# Substitutions in a minibinder against an archaeal iron-molybdenum cofactor biosynthesis protein

The target was an archaeal dinitrogenase iron-molybdenum cofactor biosynthesis domain-containing protein.

Target sequence: MTNKVGIPVNGSNVSGPGEGTEIHIFEVENTKYKLVESYENPAIKATSTRGIHMLKSVLSKNVNAIIVSEIGAPGVNFLKNKIKIYYANNMNENEAMEFYINSKLEEITVATHESPHHDGNTHKL

Starting binder sequence: SIITLKDLKEELAEIDEIIEEFKKQGDPSALKEFLTQVVSELKKLLEEVEKEAEEDEEDDEELKQIAKELKKFMKKLKKEIKKL

All structures and effects on binding were computed rather than measured, and may be in error.

(1) The E21D mutant scored about level with the starting design, which remained the reference. In binder helix 1, Glu21 had formed a salt bridge with target Lys82. Aspartate, one methylene shorter, lost that pairing and only grazed target Phe78, suggesting that the bridge contributed little.

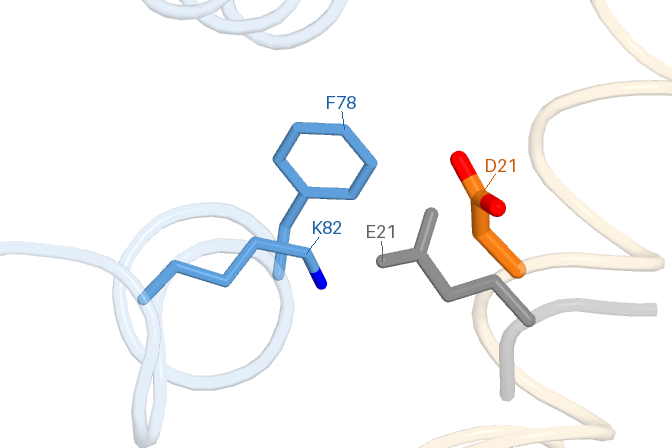
E21D near target Phe78 and Lys82, with the old side chain in gray, the new one in orange and target residues in blue. Here and below, any dashes link polar atoms that lie close in one sampled model; a bond that most other predictions lack is treated as absent in the text.

(2) With Q37L, computed binding went up, and the mutant became the reference. Gln37, in binder helix 2, had hydrogen-bonded to target Ser115, whereas leucine lay against target Thr49 and Pro74. The threonine methyl and proline ring offer nonpolar surface, which probably suited leucine better than an amide. Elsewhere, binder Phe34 gained contact with target Ile52, and binder Glu14 exchanged a hydrogen bond to target His53 for packing and a salt bridge with target Lys56.

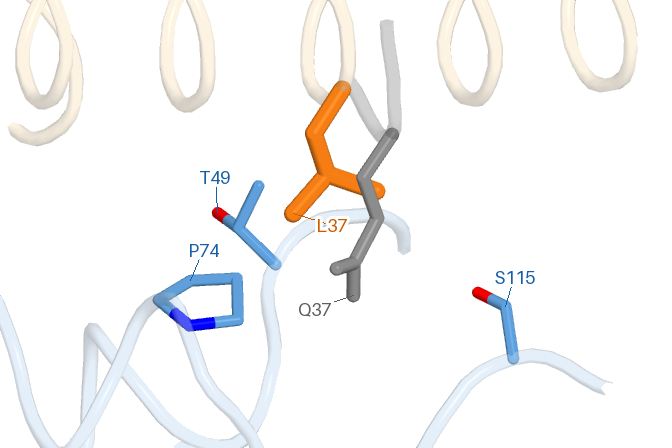
Q37L with target Thr49, Pro74 and Ser115.

(3) D27W was strongly disfavored by the calculation. Asp27, in the loop between binder helices 1 and 2, had made marginal contact with target Lys80. The mutant could not be placed reliably on the target, so its contacts were unknown. A bulky, uncharged indole may have been a poor replacement for a small acid in a loop beside a lysine.

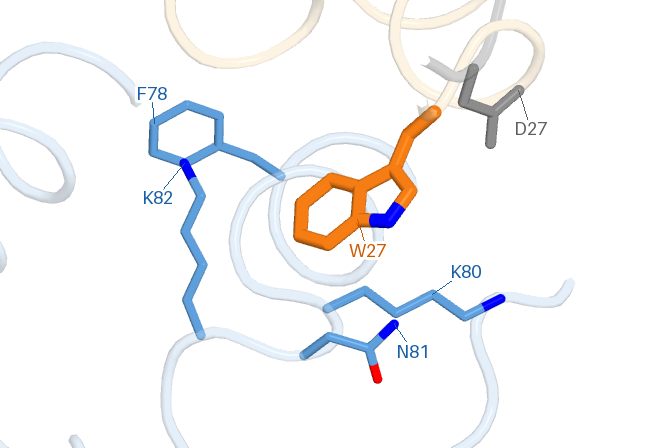
D27W with target Phe78, Lys80, Asn81 and Lys82.

(4) The E33K mutant scored below the reference. Glu33, in binder helix 2, had hydrogen-bonded to target Asn77, and the lysine mutant yielded no dependable binding geometry. A carboxylate accepts hydrogen bonds while lysine donates them, so the substitution may have removed a suitable partner for the asparagine.

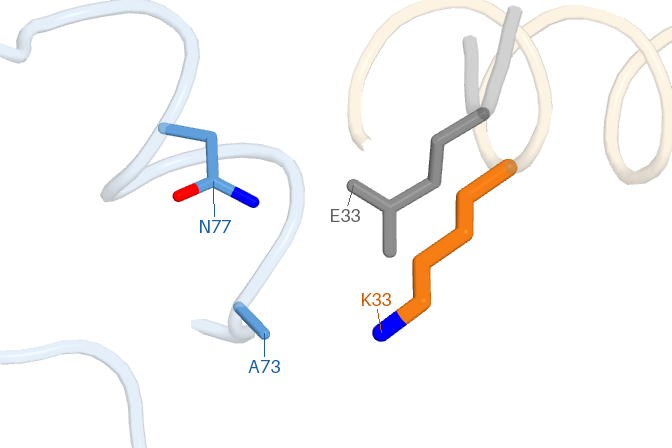
E33K with target Ala73 and Asn77.

(5) D27N was predicted to destabilize the complex. Where the binder's loop aspartate had brushed target Lys80, asparagine made no persistent contact. Packing was also lost between binder Phe34 and target Ile52, and between binder Leu37 and target Pro74. Since asparagine is close to aspartate in size, the loss of negative charge offered an explanation common to this mutant and D27W.

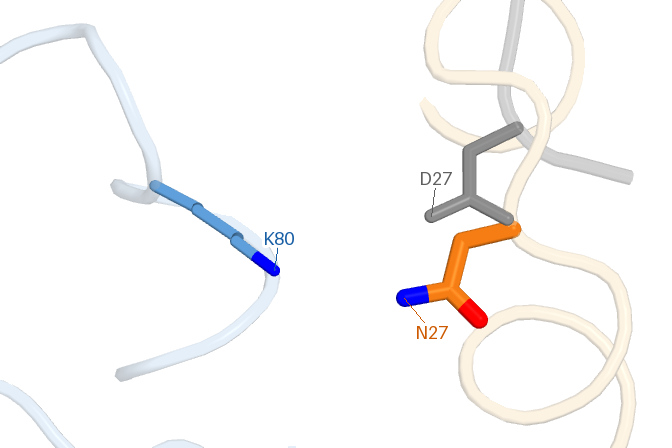
D27N with target Lys80.

(6) The L45Y mutant scored far above the reference and replaced it. Leu45, in binder helix 2, had scarcely reached target Thr47, but tyrosine packed against this loop residue, and its longer, broader side chain probably covered it more fully. Binder Leu42 also came to rest on target Ser48, while binder Glu11 lost its hydrogen bond to that serine's side chain.

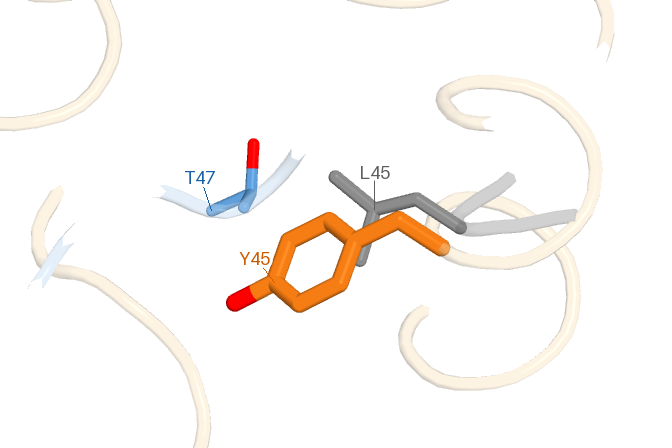
L45Y with target Thr47.

(7) L42Q was favored by the calculation and carried forward. Leu42, in binder helix 2, had rested against target Ser48, which glutamine touched only lightly. The contacts did not explain the gain, although a polar amide may be easier to accommodate beside a hydroxyl-rich loop.

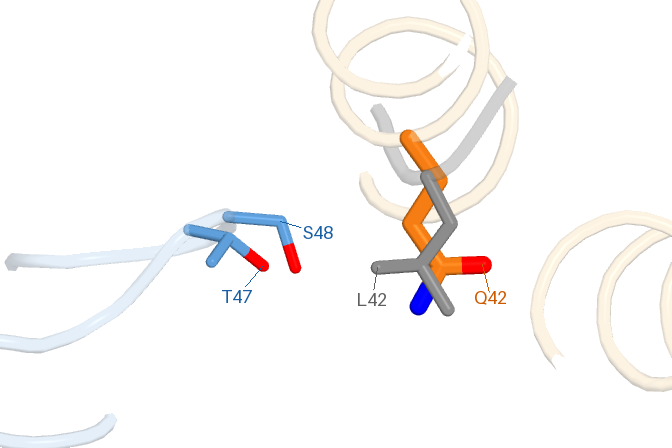
L42Q with target Thr47 and Ser48.

(8) With E11H, computed binding went down sharply. Glu11, in binder helix 1, had packed against target Ala46 and Thr47 and hydrogen-bonded to the Thr47 side chain and the backbone of both Thr47 and Ser48. Histidine kept the Ala46 and Thr47 contacts but lost the bond to the Ser48 backbone. It also packed against and hydrogen-bonded to target His53, to which binder Glu14 regained a hydrogen bond. These additions apparently could not replace a carboxylate able to accept hydrogen bonds from consecutive backbone amides.

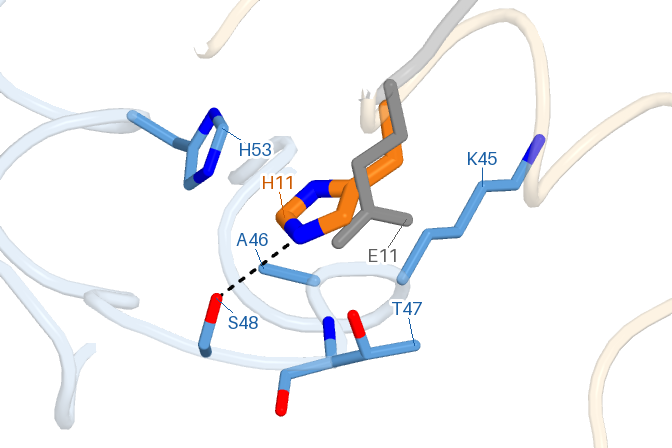
E11H with target Lys45, Ala46, Thr47, Ser48 and His53.

(9) I3V left computed binding essentially unchanged and was not retained. In the binder's N-terminal loop, isoleucine and valine both leaned on target Thr47, so the extra carbon of isoleucine appeared dispensable.

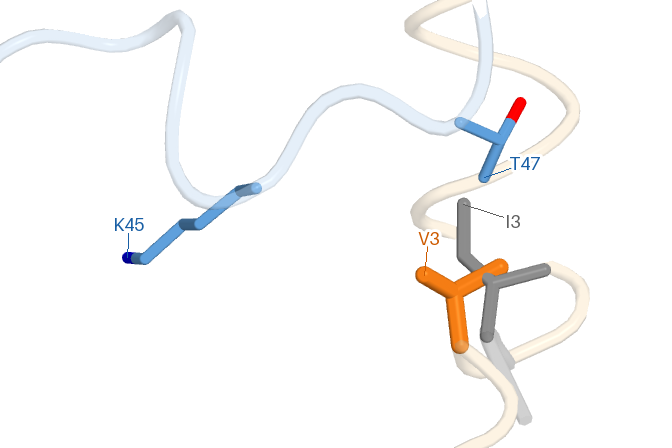
I3V with target Lys45 and Thr47.

(10) E41P was predicted to destabilize the complex severely. Glu41, in binder helix 2, had packed against target Ser48 and hydrogen-bonded to the backbone of target Thr49. No trustworthy pose emerged for the mutant. Proline's side chain cannot make that bond and tends to distort a helix, and either effect could have contributed.

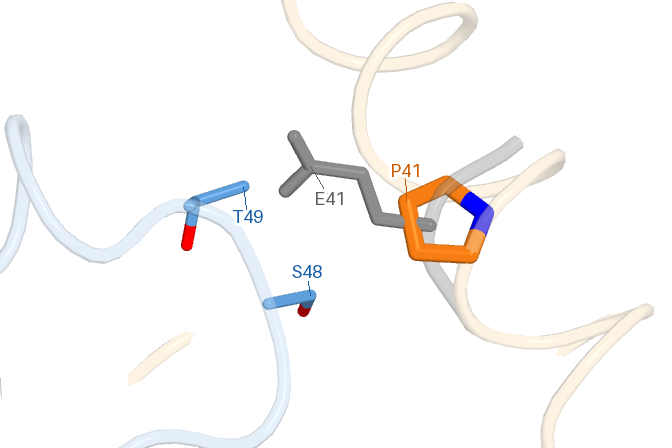
E41P with target Ser48 and Thr49.

(11) The calculation was largely indifferent to E14R, and the reference stood. Like the glutamate it replaced in binder helix 1, arginine lay against target His53 and Lys56, and it added a hydrogen bond to His53. Binder Asp7 gained a salt bridge with target Lys45 and binder Glu11 a hydrogen bond to target Ser48, while binder Ala30 lost contact with target Asn77. Tolerance of the charge reversal suggested that packing by a long side chain mattered more here than charge, though the other changes may have offset a cost.

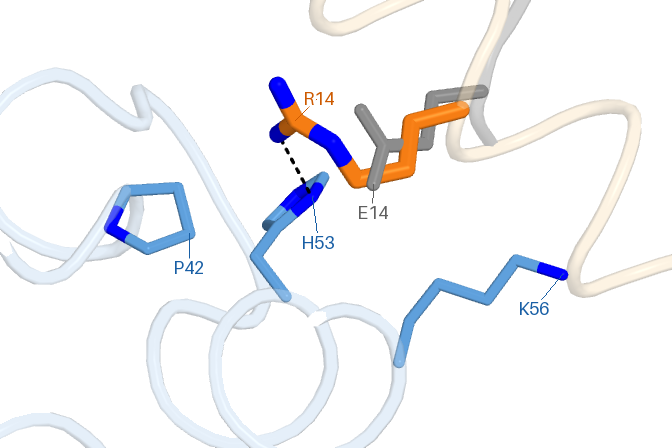
E14R with target Pro42, His53 and Lys56.

(12) The F34M mutant scored far below the reference. Both side chains, projecting from binder helix 2, contacted target Thr49 and Ile52. Binder Glu33 lost its hydrogen bond to target Asn77, and binder Glu14 gained one to target His53. These changes did not readily account for so large a drop, but a flat, rigid ring may have filled the space better than a flexible thioether chain.

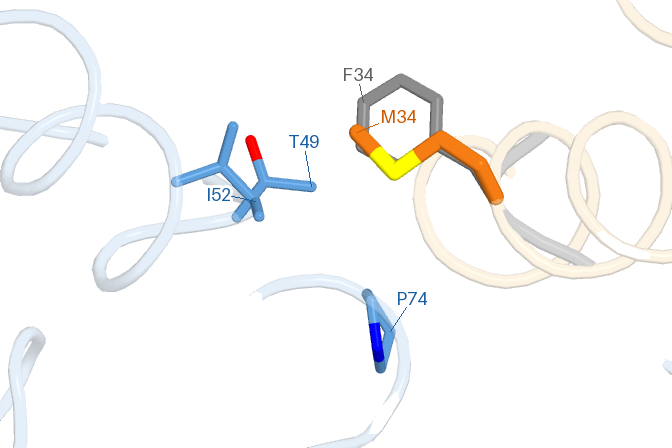
F34M with target Thr49, Ile52 and Pro74, the old binder superimposed on the new pose.

(13) E21K was heavily disfavored by the calculation. Binder Glu21 had lain against target Phe78 while pairing with target Lys82, and lysine kept only the Phe78 contact. Because E21D had lost the same salt bridge without penalty, repulsion from a lysine-rich part of the target was the likelier cause.

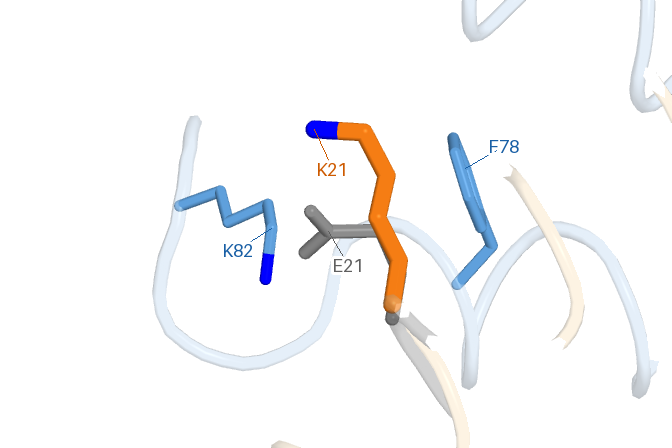
E21K with target Phe78 and Lys82.

(14) The E21I mutant scored on a par with the reference and was not adopted. Isoleucine preserved the packing against target Phe78 without the bridge to target Lys82, and binder Glu14 gained a salt bridge with target Lys56. Taken together, aspartate, lysine and isoleucine suggested that binder position 21 accepted an acidic or nonpolar side chain but not a positive one.

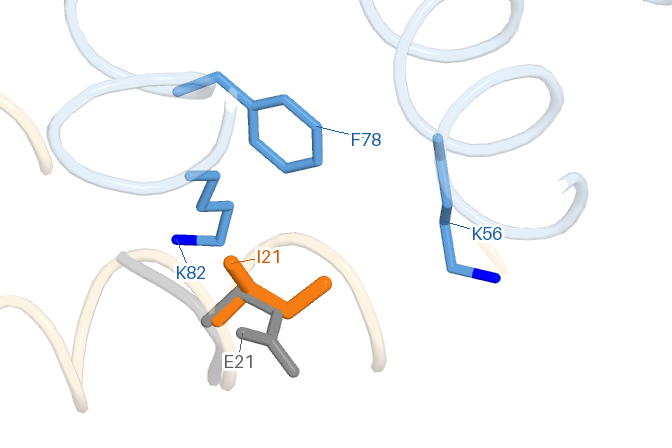
E21I with target Lys56, Phe78 and Lys82.

(15) L37Q, which restored the starting residue, lowered computed binding. Binder Leu37 had spanned target Thr49 and Pro74, whereas glutamine contacted only Thr49. The reversal supported the inference that nonpolar contact with the proline ring made leucine preferable.

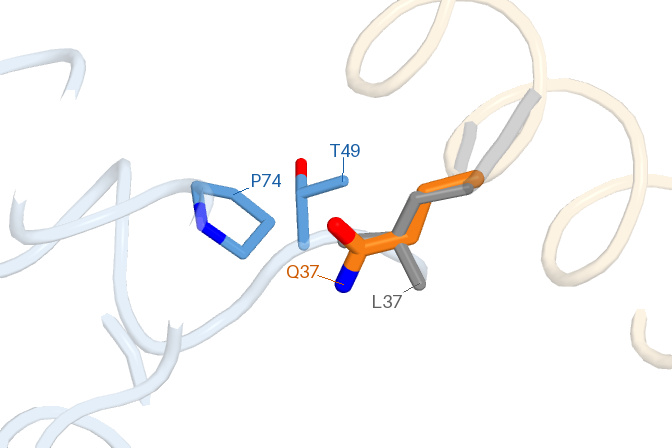
L37Q with target Thr49 and Pro74.

(16) I18R was predicted to destabilize the complex greatly. Ile18, in binder helix 1, had nestled among target Ile52, Lys56 and Phe78. Arginine found no lasting contact, and the binder shifted. Binder Ile3 parted from target Thr47, and binder Glu11 traded its contacts with target Ala46 and the Thr47 backbone for hydrogen bonds to the Ser48 and Thr49 side chains. Binder Glu41 also gained packing against target Thr49. A long cationic side chain was probably incompatible with a hydrophobic patch bordered by lysine.

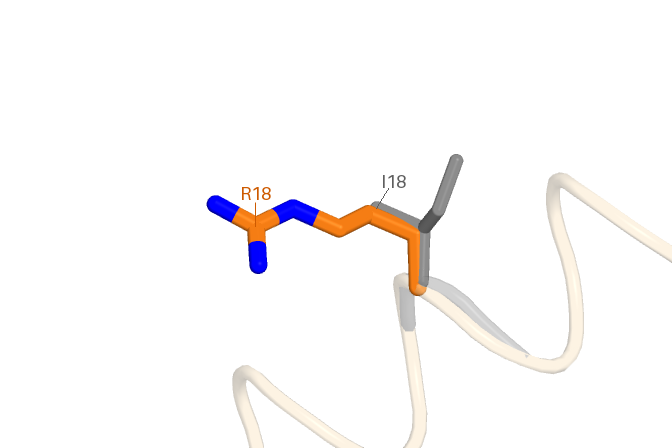
I18R with the old binder superimposed on the new pose and no target residue near enough to be drawn.

(17) With Q25T, computed binding went down. Gln25, near the end of binder helix 1, had hydrogen-bonded to the backbone of target Asn77 and Phe78. Threonine made no consistent contact, presumably because it was too short to bring its polar group to that backbone.

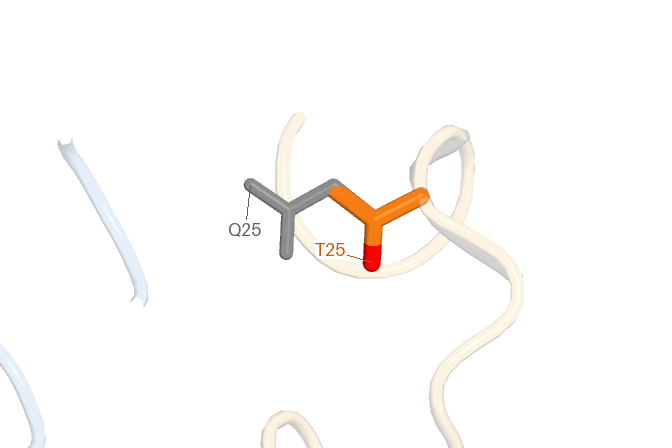
Q25T with the old binder overlaid on the new pose and no target residue within drawing range.

(18) The V38A/K79N mutant was predicted to stabilize the complex and became the reference. Val38, in binder helix 2, had packed against target Thr49, while alanine only skimmed target Ser48 and Thr49. Position 79, in binder helix 3, had no sustained target contact as either lysine or asparagine. A smaller residue at 38 may have eased the fit against the target loop, but neither substitution was tested alone, so the gain could not be assigned.

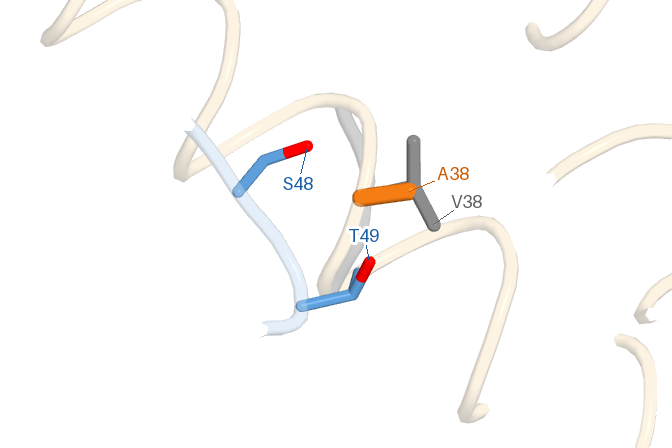
V38A with target Ser48 and Thr49.

(19) The E41K mutant scored far below the reference. Lysine kept the packing of binder Glu41 against target Ser48 but lost the hydrogen bond to the backbone of target Thr49. Neither a lysine nor a proline side chain can accept a bond from a backbone amide, so both substitutions at this position were consistent with a need for an acceptor.

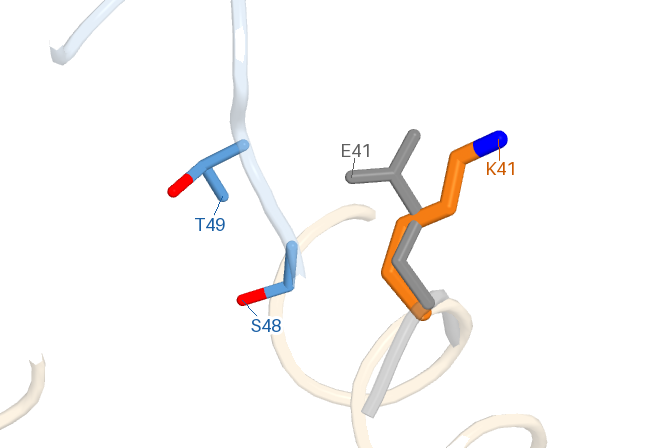
E41K with target Ser48 and Thr49.

The best design overall was mutant 18, which carried Q37L/V38A/L42Q/L45Y/K79N. It scored far above the starting design, and its interface was predicted with confidence.

Final binder sequence: SIITLKDLKEELAEIDEIIEEFKKQGDPSALKEFLTLAVSEQKKYLEEVEKEAEEDEEDDEELKQIAKELKKFMKKLKNEIKKL

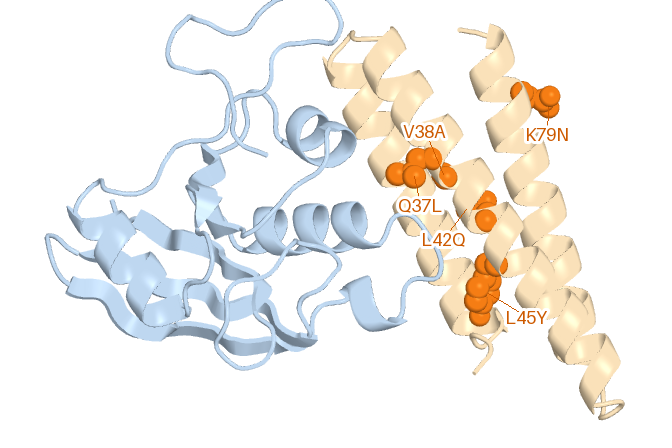
The final complex, with the target in pale blue, the binder in pale orange and the side chains that differ from the start as orange spheres.

At the target loop from Ala46 to Thr49, the predictions favored hydrogen-bond acceptors that reached the backbone, supplied by binder Glu11 and Glu41, together with an aromatic Tyr45 against target Thr47. On the neighboring nonpolar surface they favored hydrophobic binder residues: Ile18 against target Ile52 and Phe78, the ring of Phe34 against target Thr49 and Ile52, and Leu37 across target Thr49 and Pro74. Around target Asn77 and Lys80, they preferred a long amide at binder position 25 and acids at 27 and 33. Glutamine was preferred to leucine at binder position 42, while alanine at 38 was supported only in combination with K79N.

Binder positions 3, 14 and 21 allowed some variation with little change in computed binding. The predictions argued against positive charge at 18, 21, 33 and 41, histidine at 11, proline at 41, a neutral residue at 27, a shortened side chain at 25 and loss of the ring at 34. Overall, they favored keeping hydrogen bonds to the target backbone and well-fitted nonpolar packing over adding side-chain hydrogen bonds.